The binder covers a helix of its target, a DUF6894 domain-containing protein from Sphingomonas, along with the strands on either side. This surface mixes nonpolar patches with charged side chains. The binder, an 83-residue miniprotein, pairs its first strand with a target strand and lays two helices across the rest.

Target sequence: MPRFDIHIDDGELTGSGVGCTFPDMDAAVAATVHAASLKAEERALCGHRAQRLVCEVLEHGTKNRRHFDVVLRASIP

Starting binder sequence: MIIKVKFYKTVIDAETGEILGTEVRIAEVDEDKVAEDIINYLKSRYLVIANAAIEEGNEGFFELVQFIYKHIQKDLKKPFGLN

Folding the sequences together gives this model.
């Protein structure tokens, strides 16, 4: 069962998950997007309507990695 | 009155600039209870993600999500008068 290290950086803090288990890289990335989205939504609801979180997912025992941004914009009527 | 906050999310490959995915999510907030509804929305989102990690025995990912949520709770205490 593959293991991954995950890093999410919101510009102030970096959150890290060590040895996270997922079926594959795509599943790890999707889960990372969900976790990053939680923080981005909180900041948007607190008045920071545009957010960019920098994410990295590294597969243990390989050179496979993904480096991506989760960009969130909020629209309040 | 209930207002609908729309979140427009884009995932972008950091090295190529390619858009990897998009999503729109809606939070419903009663403008008379803004602070309470924000807290409840974020807690609900956290529980969905955290419970999935717990059910799969994915302790590393659960710890990451919990770390994020603890920082969210710290941010929310000041504006919303939480204990």
């Amino acid at each position: 069962m593959p293991r991954f290290d995950i890093h999410i950086d919101d510009g102030e803090l970096t959150g890290s998950g060590v040895g996270c288990t997922f079926p594959d890289m795509d599943a790890a990335v999707a889960a990372t997007v969900h976790a990053a989205s939680l923080k981005a939504e909180e900041r948007a609801l607190c008045g920071h309507r545009a957010q960019r979180l920098v994410c990295e997912v590294l597969e243990h025992g390989t050179k496979n990695r993904r480096h991506f941004d989760v960009v969130l914009r909020a629209s309040i009527p | 009155m209930i207002i609908k906050v729309k979140f427009y999310k884009t995932v972008i490959d950091a090295e190529t600039g390619e858009i990897l995915g998009t999503e729109v999510r809606i939070a419903e907030v009663d403008e008379d209870k803004v602070a309470e509804d924000i807290i409840n929305y974020l807690k609900s989102r956290y529980l969905v993600i955290a419970n999935a990690a717990i059910e799969e025995g994915n302790e590393g990912f659960f710890e990451l999500v919990q770390f994020i949520y603890k920082h969210i709770q710290k941010d929310l205490k000041k504006p919303f008068g939480l204990n």

All structures and binding outcomes here are computed, not measured. Each variant carries one binder mutation and is compared with the parent, the best design so far.

Q: Should the Ile49Trp variant bind the target worse than the parent?

A: Yes, it is predicted to bind worse. Ile49, in the binder's first helix, rests against target His34, as does tryptophan. However, binder Tyr41 and Leu42 lose touch with target Leu45, suggesting that the bulky ring unsettles the helix.

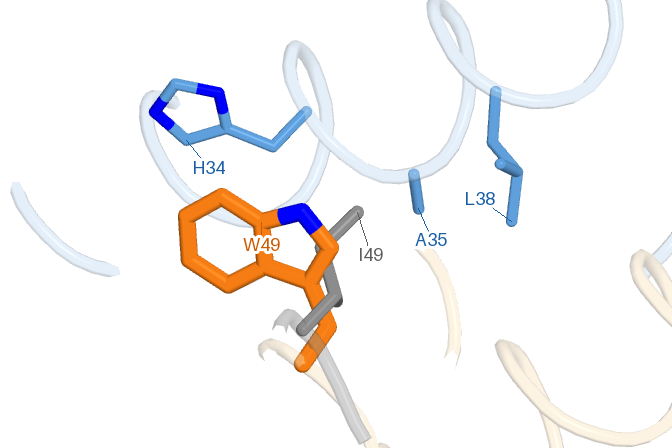
Ile49Trp beside target His34, Ala35 and Leu38, with the old side chain gray, the new one orange and target residues blue. Only one of the repeated predictions is pictured each time, with dashes for its possible hydrogen bonds; the text counts only contacts that most of the models share.

Q: How does Arg25Glu affect binding?

A: Predicted binding is essentially unaltered. Arg25, on the binder's second strand, forms a salt bridge with target Glu41, which the new glutamate hardly reaches. The bridge seems dispensable, perhaps because other binder residues also engage Glu41.

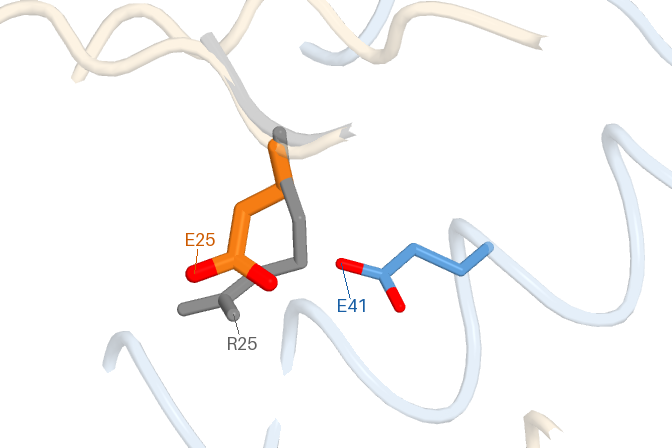
Arg25Glu with target Glu41.

Q: What is the expected outcome of Ile49Glu?

A: Probably diminished binding. Glutamate still meets target His34, but neighboring contacts rearrange: binder Arg45 gains contact with target Leu38 while binder Tyr46 loses it. Since tryptophan also fares worse, this position seems to prefer a moderately sized nonpolar side chain.

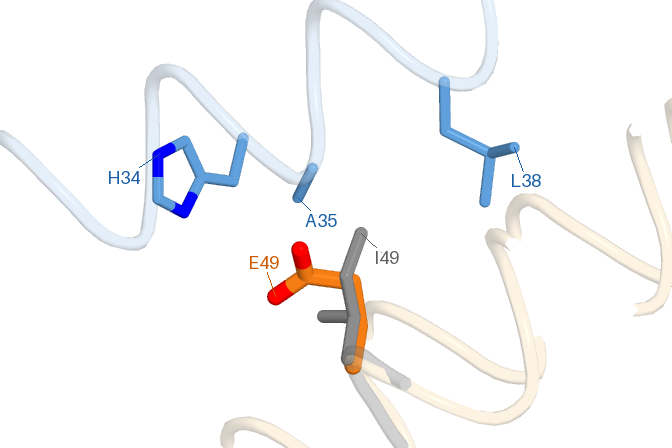
Ile49Glu beside target His34, Ala35 and Leu38.

Q: True or false: the Asn58Asp variant binds less tightly than the parent.

A: True, and the predicted loss is large. Asn58, in the loop between the binder's helices, touches target Cys20 and Thr21 and hydrogen-bonds to the Thr21 backbone. Aspartate loses these contacts and only grazes target Thr14 as the binder shifts. Though similar in shape, it lacks asparagine's hydrogen-donating amide and adds a charge, either of which could explain the loss.

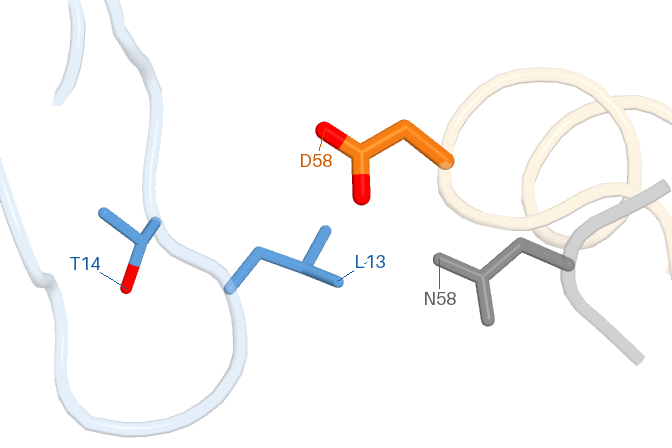
Asn58Asp near target Leu13 and Thr14, with the old binder laid onto the new pose.

Q: Does Phe67Arg improve binding?

A: No, it makes predicted binding worse. Phe67, in the binder's second helix, lies against target Gly15, where the absence of a side chain lets a flat ring approach the backbone. Flexible, charged arginine finds no lasting contact. The binder also shifts, and its Tyr41 loses a hydrogen bond to target Glu41.

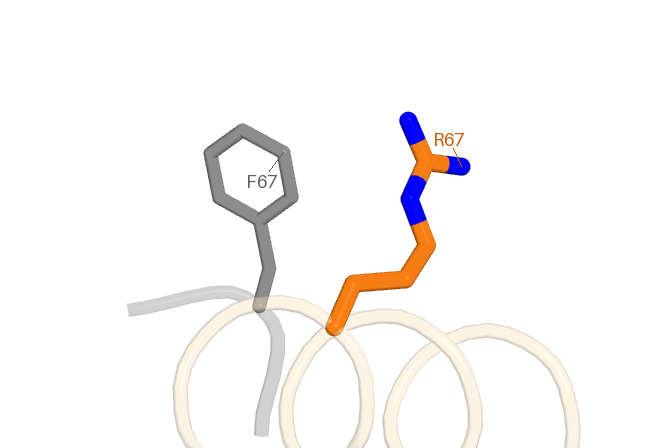
Phe67Arg, with the old binder laid onto the new pose and no target residue close enough to draw.

Q: Would Phe61Trp make the binder better?

A: Probably not; the prediction is worse. Phe61, in the second helix, sits in a nonpolar pocket formed by target Ile6, Cys20, Phe22, Ala31 and Ala35. Tryptophan touches the same residues, but binder Leu42 loses contact with target Glu41 and Leu45. The larger ring may fit only at the expense of packing elsewhere.

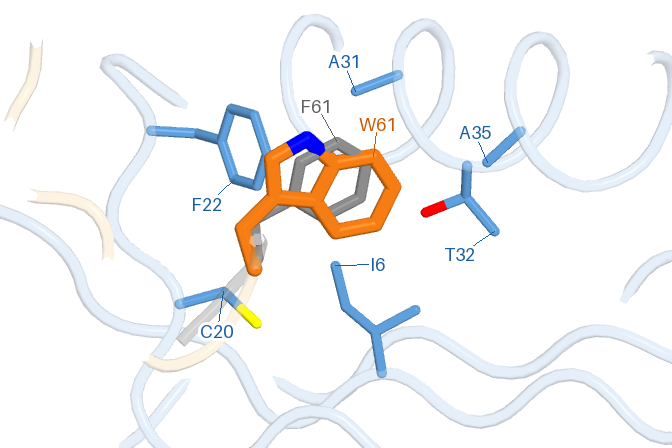
Phe61Trp among target Ile6, Cys20, Phe22, Ala31 and Ala35.

Q: Should the Pro79Phe variant bind worse than the parent?

A: No, it is predicted to bind far better. Pro79, late in the second helix, has no stable contact with the target. Phenylalanine reaches target Cys46, and binder Ile49 gains contact with target Leu38. The ring probably extends the buried nonpolar surface, and removing proline may also steady the helix. This variant becomes the parent.

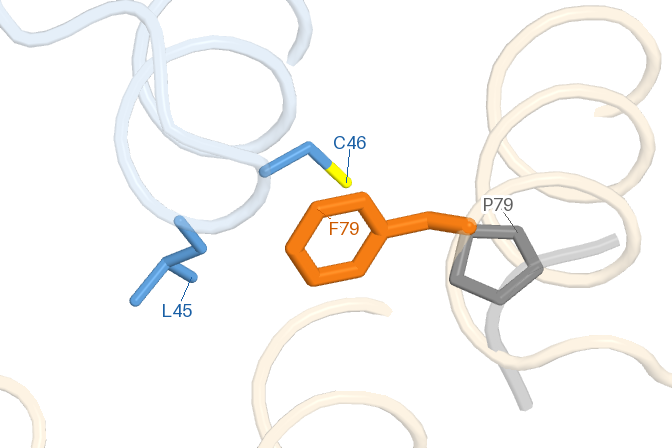
Pro79Phe beside target Leu45 and Cys46.

Q: How would you characterize the effect of Tyr41Val?

A: Strongly unfavorable: predicted binding suffers greatly. Tyr41, in the binder's first helix, hydrogen-bonds to target Glu41 and lies against both that residue and target Leu45. Valine keeps none of this, presumably because it is too short and has no hydroxyl.

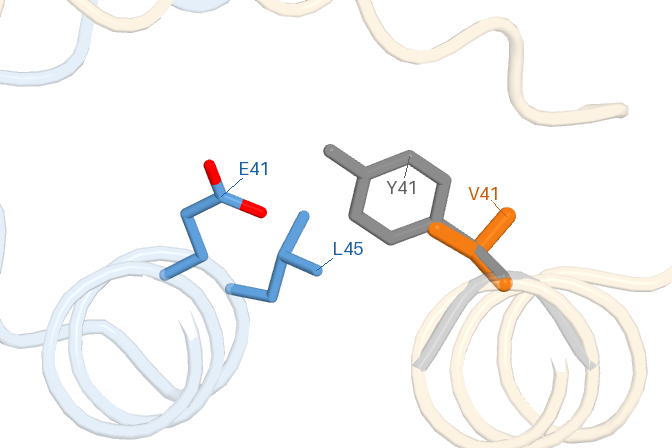
Tyr41Val with target Glu41 and Leu45.

Q: What is the expected outcome of Lys6Arg?

A: Probably unchanged binding. This residue on the binder's first strand makes a backbone hydrogen bond with target Ser75. Arginine preserves it, as one would expect when the side chain plays no direct part.

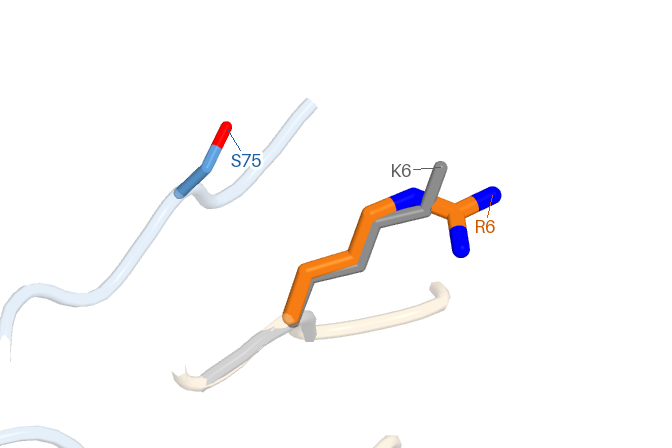
Lys6Arg with target Ser75.

Q: True or false: the Lys9Ile variant binds less tightly than the parent.

A: False; it is predicted to bind more tightly. In the parent, Lys9 on the first strand touches and hydrogen-bonds to target Ser37. Isoleucine gives that up and nestles against target Leu72. A branched nonpolar side chain suits both a strand and a leucine neighbor, which plausibly outweighs the lost bond. This variant, which keeps Phe79, becomes the parent.

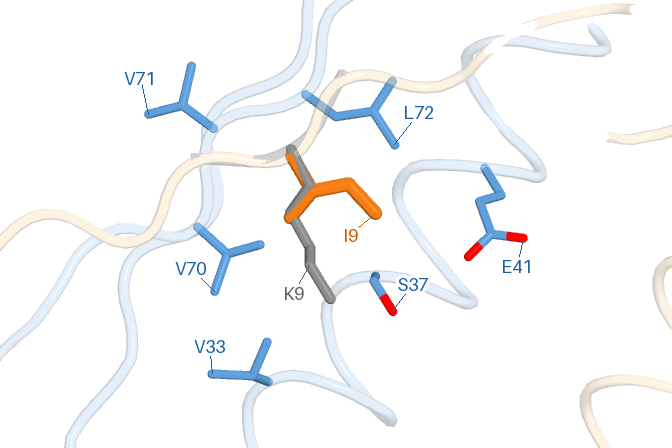
Lys9Ile among target Val33, Ser37, Glu41, Val70 and Leu72.

Q: Does Ile72Lys improve binding?

A: No, predicted binding is far worse. Ile72, in the binder's second helix, lies against target Leu38, Lys39 and Glu42. Lysine forms salt bridges with target Asp10 and Glu42, but leaves Leu38 and brings its charge near target Lys39 and Arg43. Binder Asp75 also loses its salt bridge to Lys39. The new ion pairs apparently cannot repay the repulsion and lost packing.

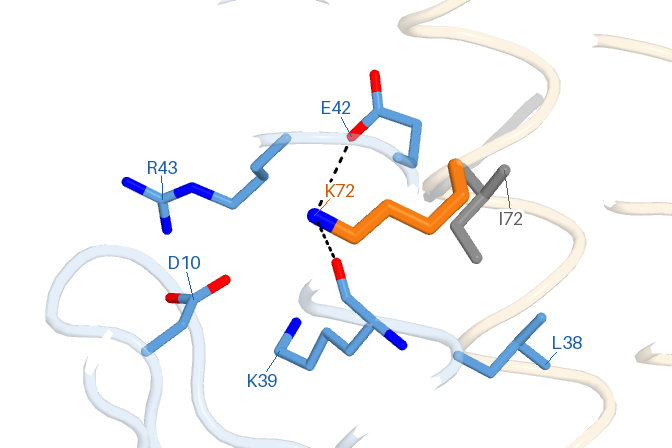
Ile72Lys among target Asp10, Leu38, Lys39, Glu42 and Arg43.

Q: Would Phe7Met make the binder better?

A: Probably not; the prediction looks unchanged. Phe7, on the first strand, contacts target Glu41, Ala44, Leu45, Leu72 and Ala74. Methionine lets go of Leu45 and Ala74, while binder Ala27 picks up Leu45. A flexible nonpolar chain seems an adequate substitute for the ring.

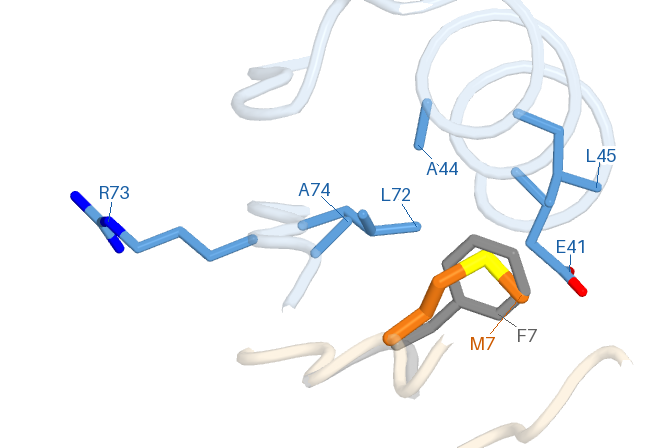
Phe7Met among target Glu41, Ala44, Leu45, Leu72 and Ala74.

Q: Should the Lys4Leu variant bind worse than the parent?

A: No, it is predicted to bind about the same. Near the start of the first strand, lysine and leucine alike only brush target Ser75 and Pro77, so a nonpolar side chain probably has little to bury.

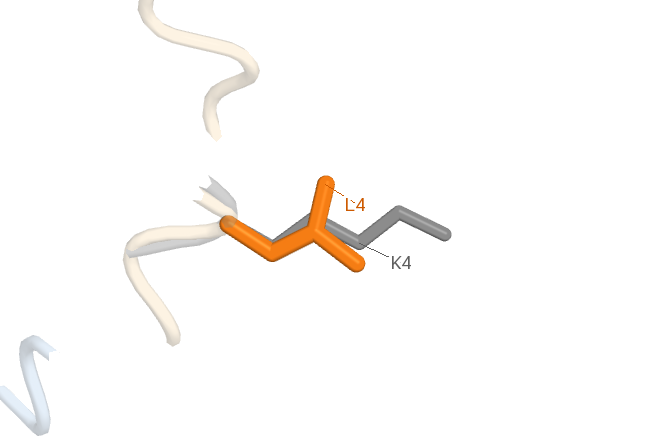
Lys4Leu, with no target residue close enough to draw.

Q: What effect does Ala14Arg have on binding?

A: A neutral one, as modelled. Ala14, in the loop after the first strand, touches target His67 and Phe68 and shares a backbone hydrogen bond with His67. Arginine keeps these, reaches target Val54 and forms a salt bridge with target Asp69. The added contacts do not explain the flat result, though immobilizing a long, charged side chain may offset them.

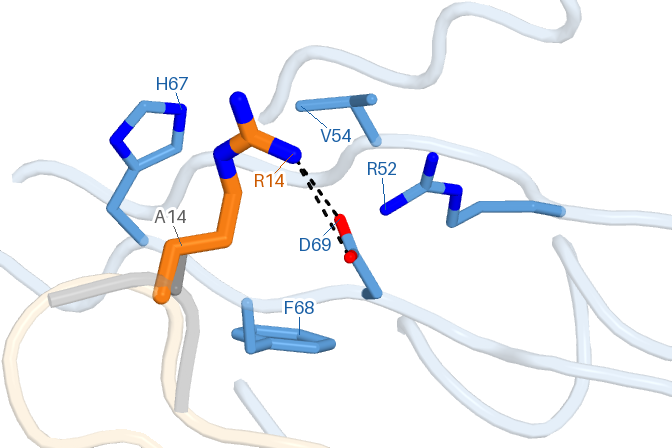
Ala14Arg beside target Val54, His67, Phe68 and Asp69.

Q: What is the expected outcome of Lys4Arg?

A: Probably unchanged binding. Arginine, like lysine, only skims target Ser75 and Pro77. Taken with the leucine variant, this suggests that the position is too peripheral for its charge to matter.

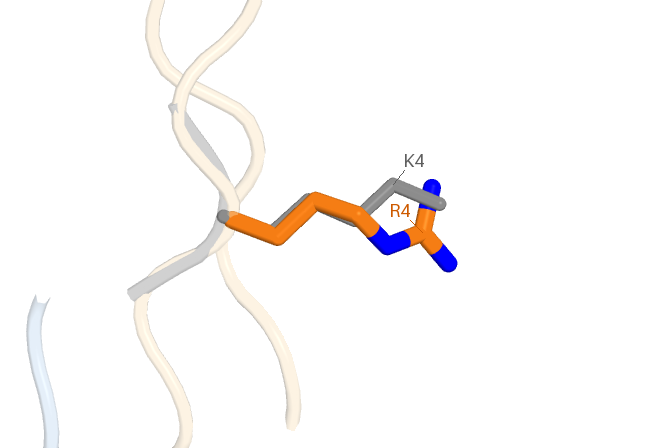
Lys4Arg, with no target residue near enough to draw.

Q: True or false: the Glu15Ser variant binds less tightly than the parent.

A: False; predicted binding is roughly equal. In the parent, this loop glutamate makes only glancing contact with target His67, as does serine. Its salt bridge to target Arg65 comes and goes between designs and seems to contribute little.

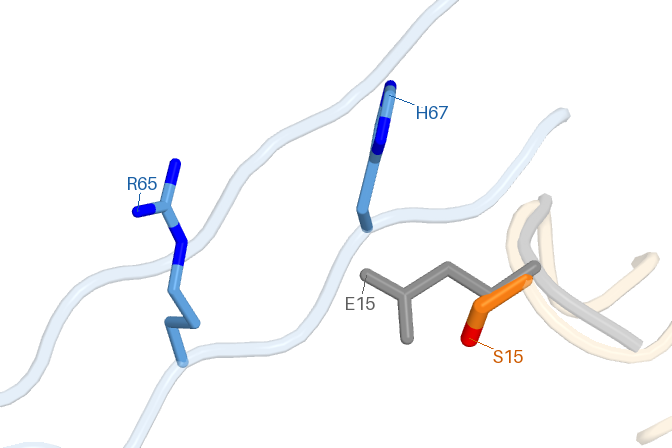
Glu15Ser near target Arg65 and His67.

The best design overall carries Pro79Phe and Lys9Ile. It has a confidently modelled interface and is predicted to bind far better than the starting binder.

Final binder sequence: MIIKVKFYITVIDAETGEILGTEVRIAEVDEDKVAEDIINYLKSRYLVIANAAIEEGNEGFFELVQFIYKHIQKDLKKFFGLN

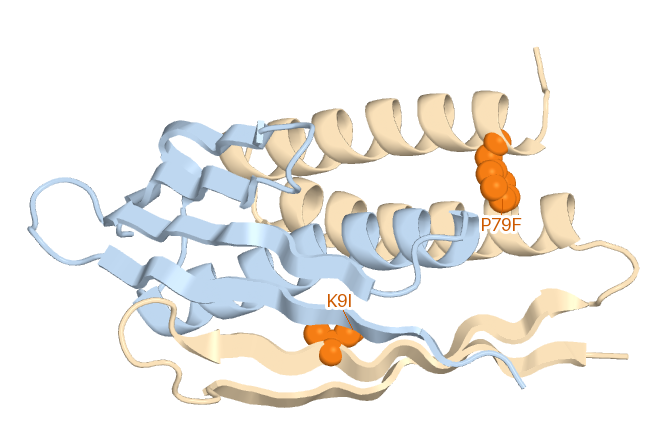
The final complex, with the target pale blue, the binder pale orange and the side chains of Ile9 and Phe79 as orange spheres.

For this target, the predictions favor a binder strand paired along target His67 to Ser75, backed by well-fitted nonpolar side chains. On the binder, that means isoleucine at 9 against target Leu72, phenylalanine or methionine at 7, and isoleucine at 49 and 72 around target Leu38. Phenylalanine suits 61 in the pocket by target Phe22, 67 over target Gly15, and 79 against target Cys46. The polar contacts most worth keeping appear to be binder Tyr41 with target Glu41 and binder Asn58 with the target Thr21 backbone.

The predictions disfavor tryptophan at binder positions 49 and 61, a short side chain at 41, and the charges tried at 49, 58, 67 and 72. Positions 4, 6, 14, 15 and 25 tolerate the changes tried, and salt bridges gained or lost at the margins matter little to predicted binding.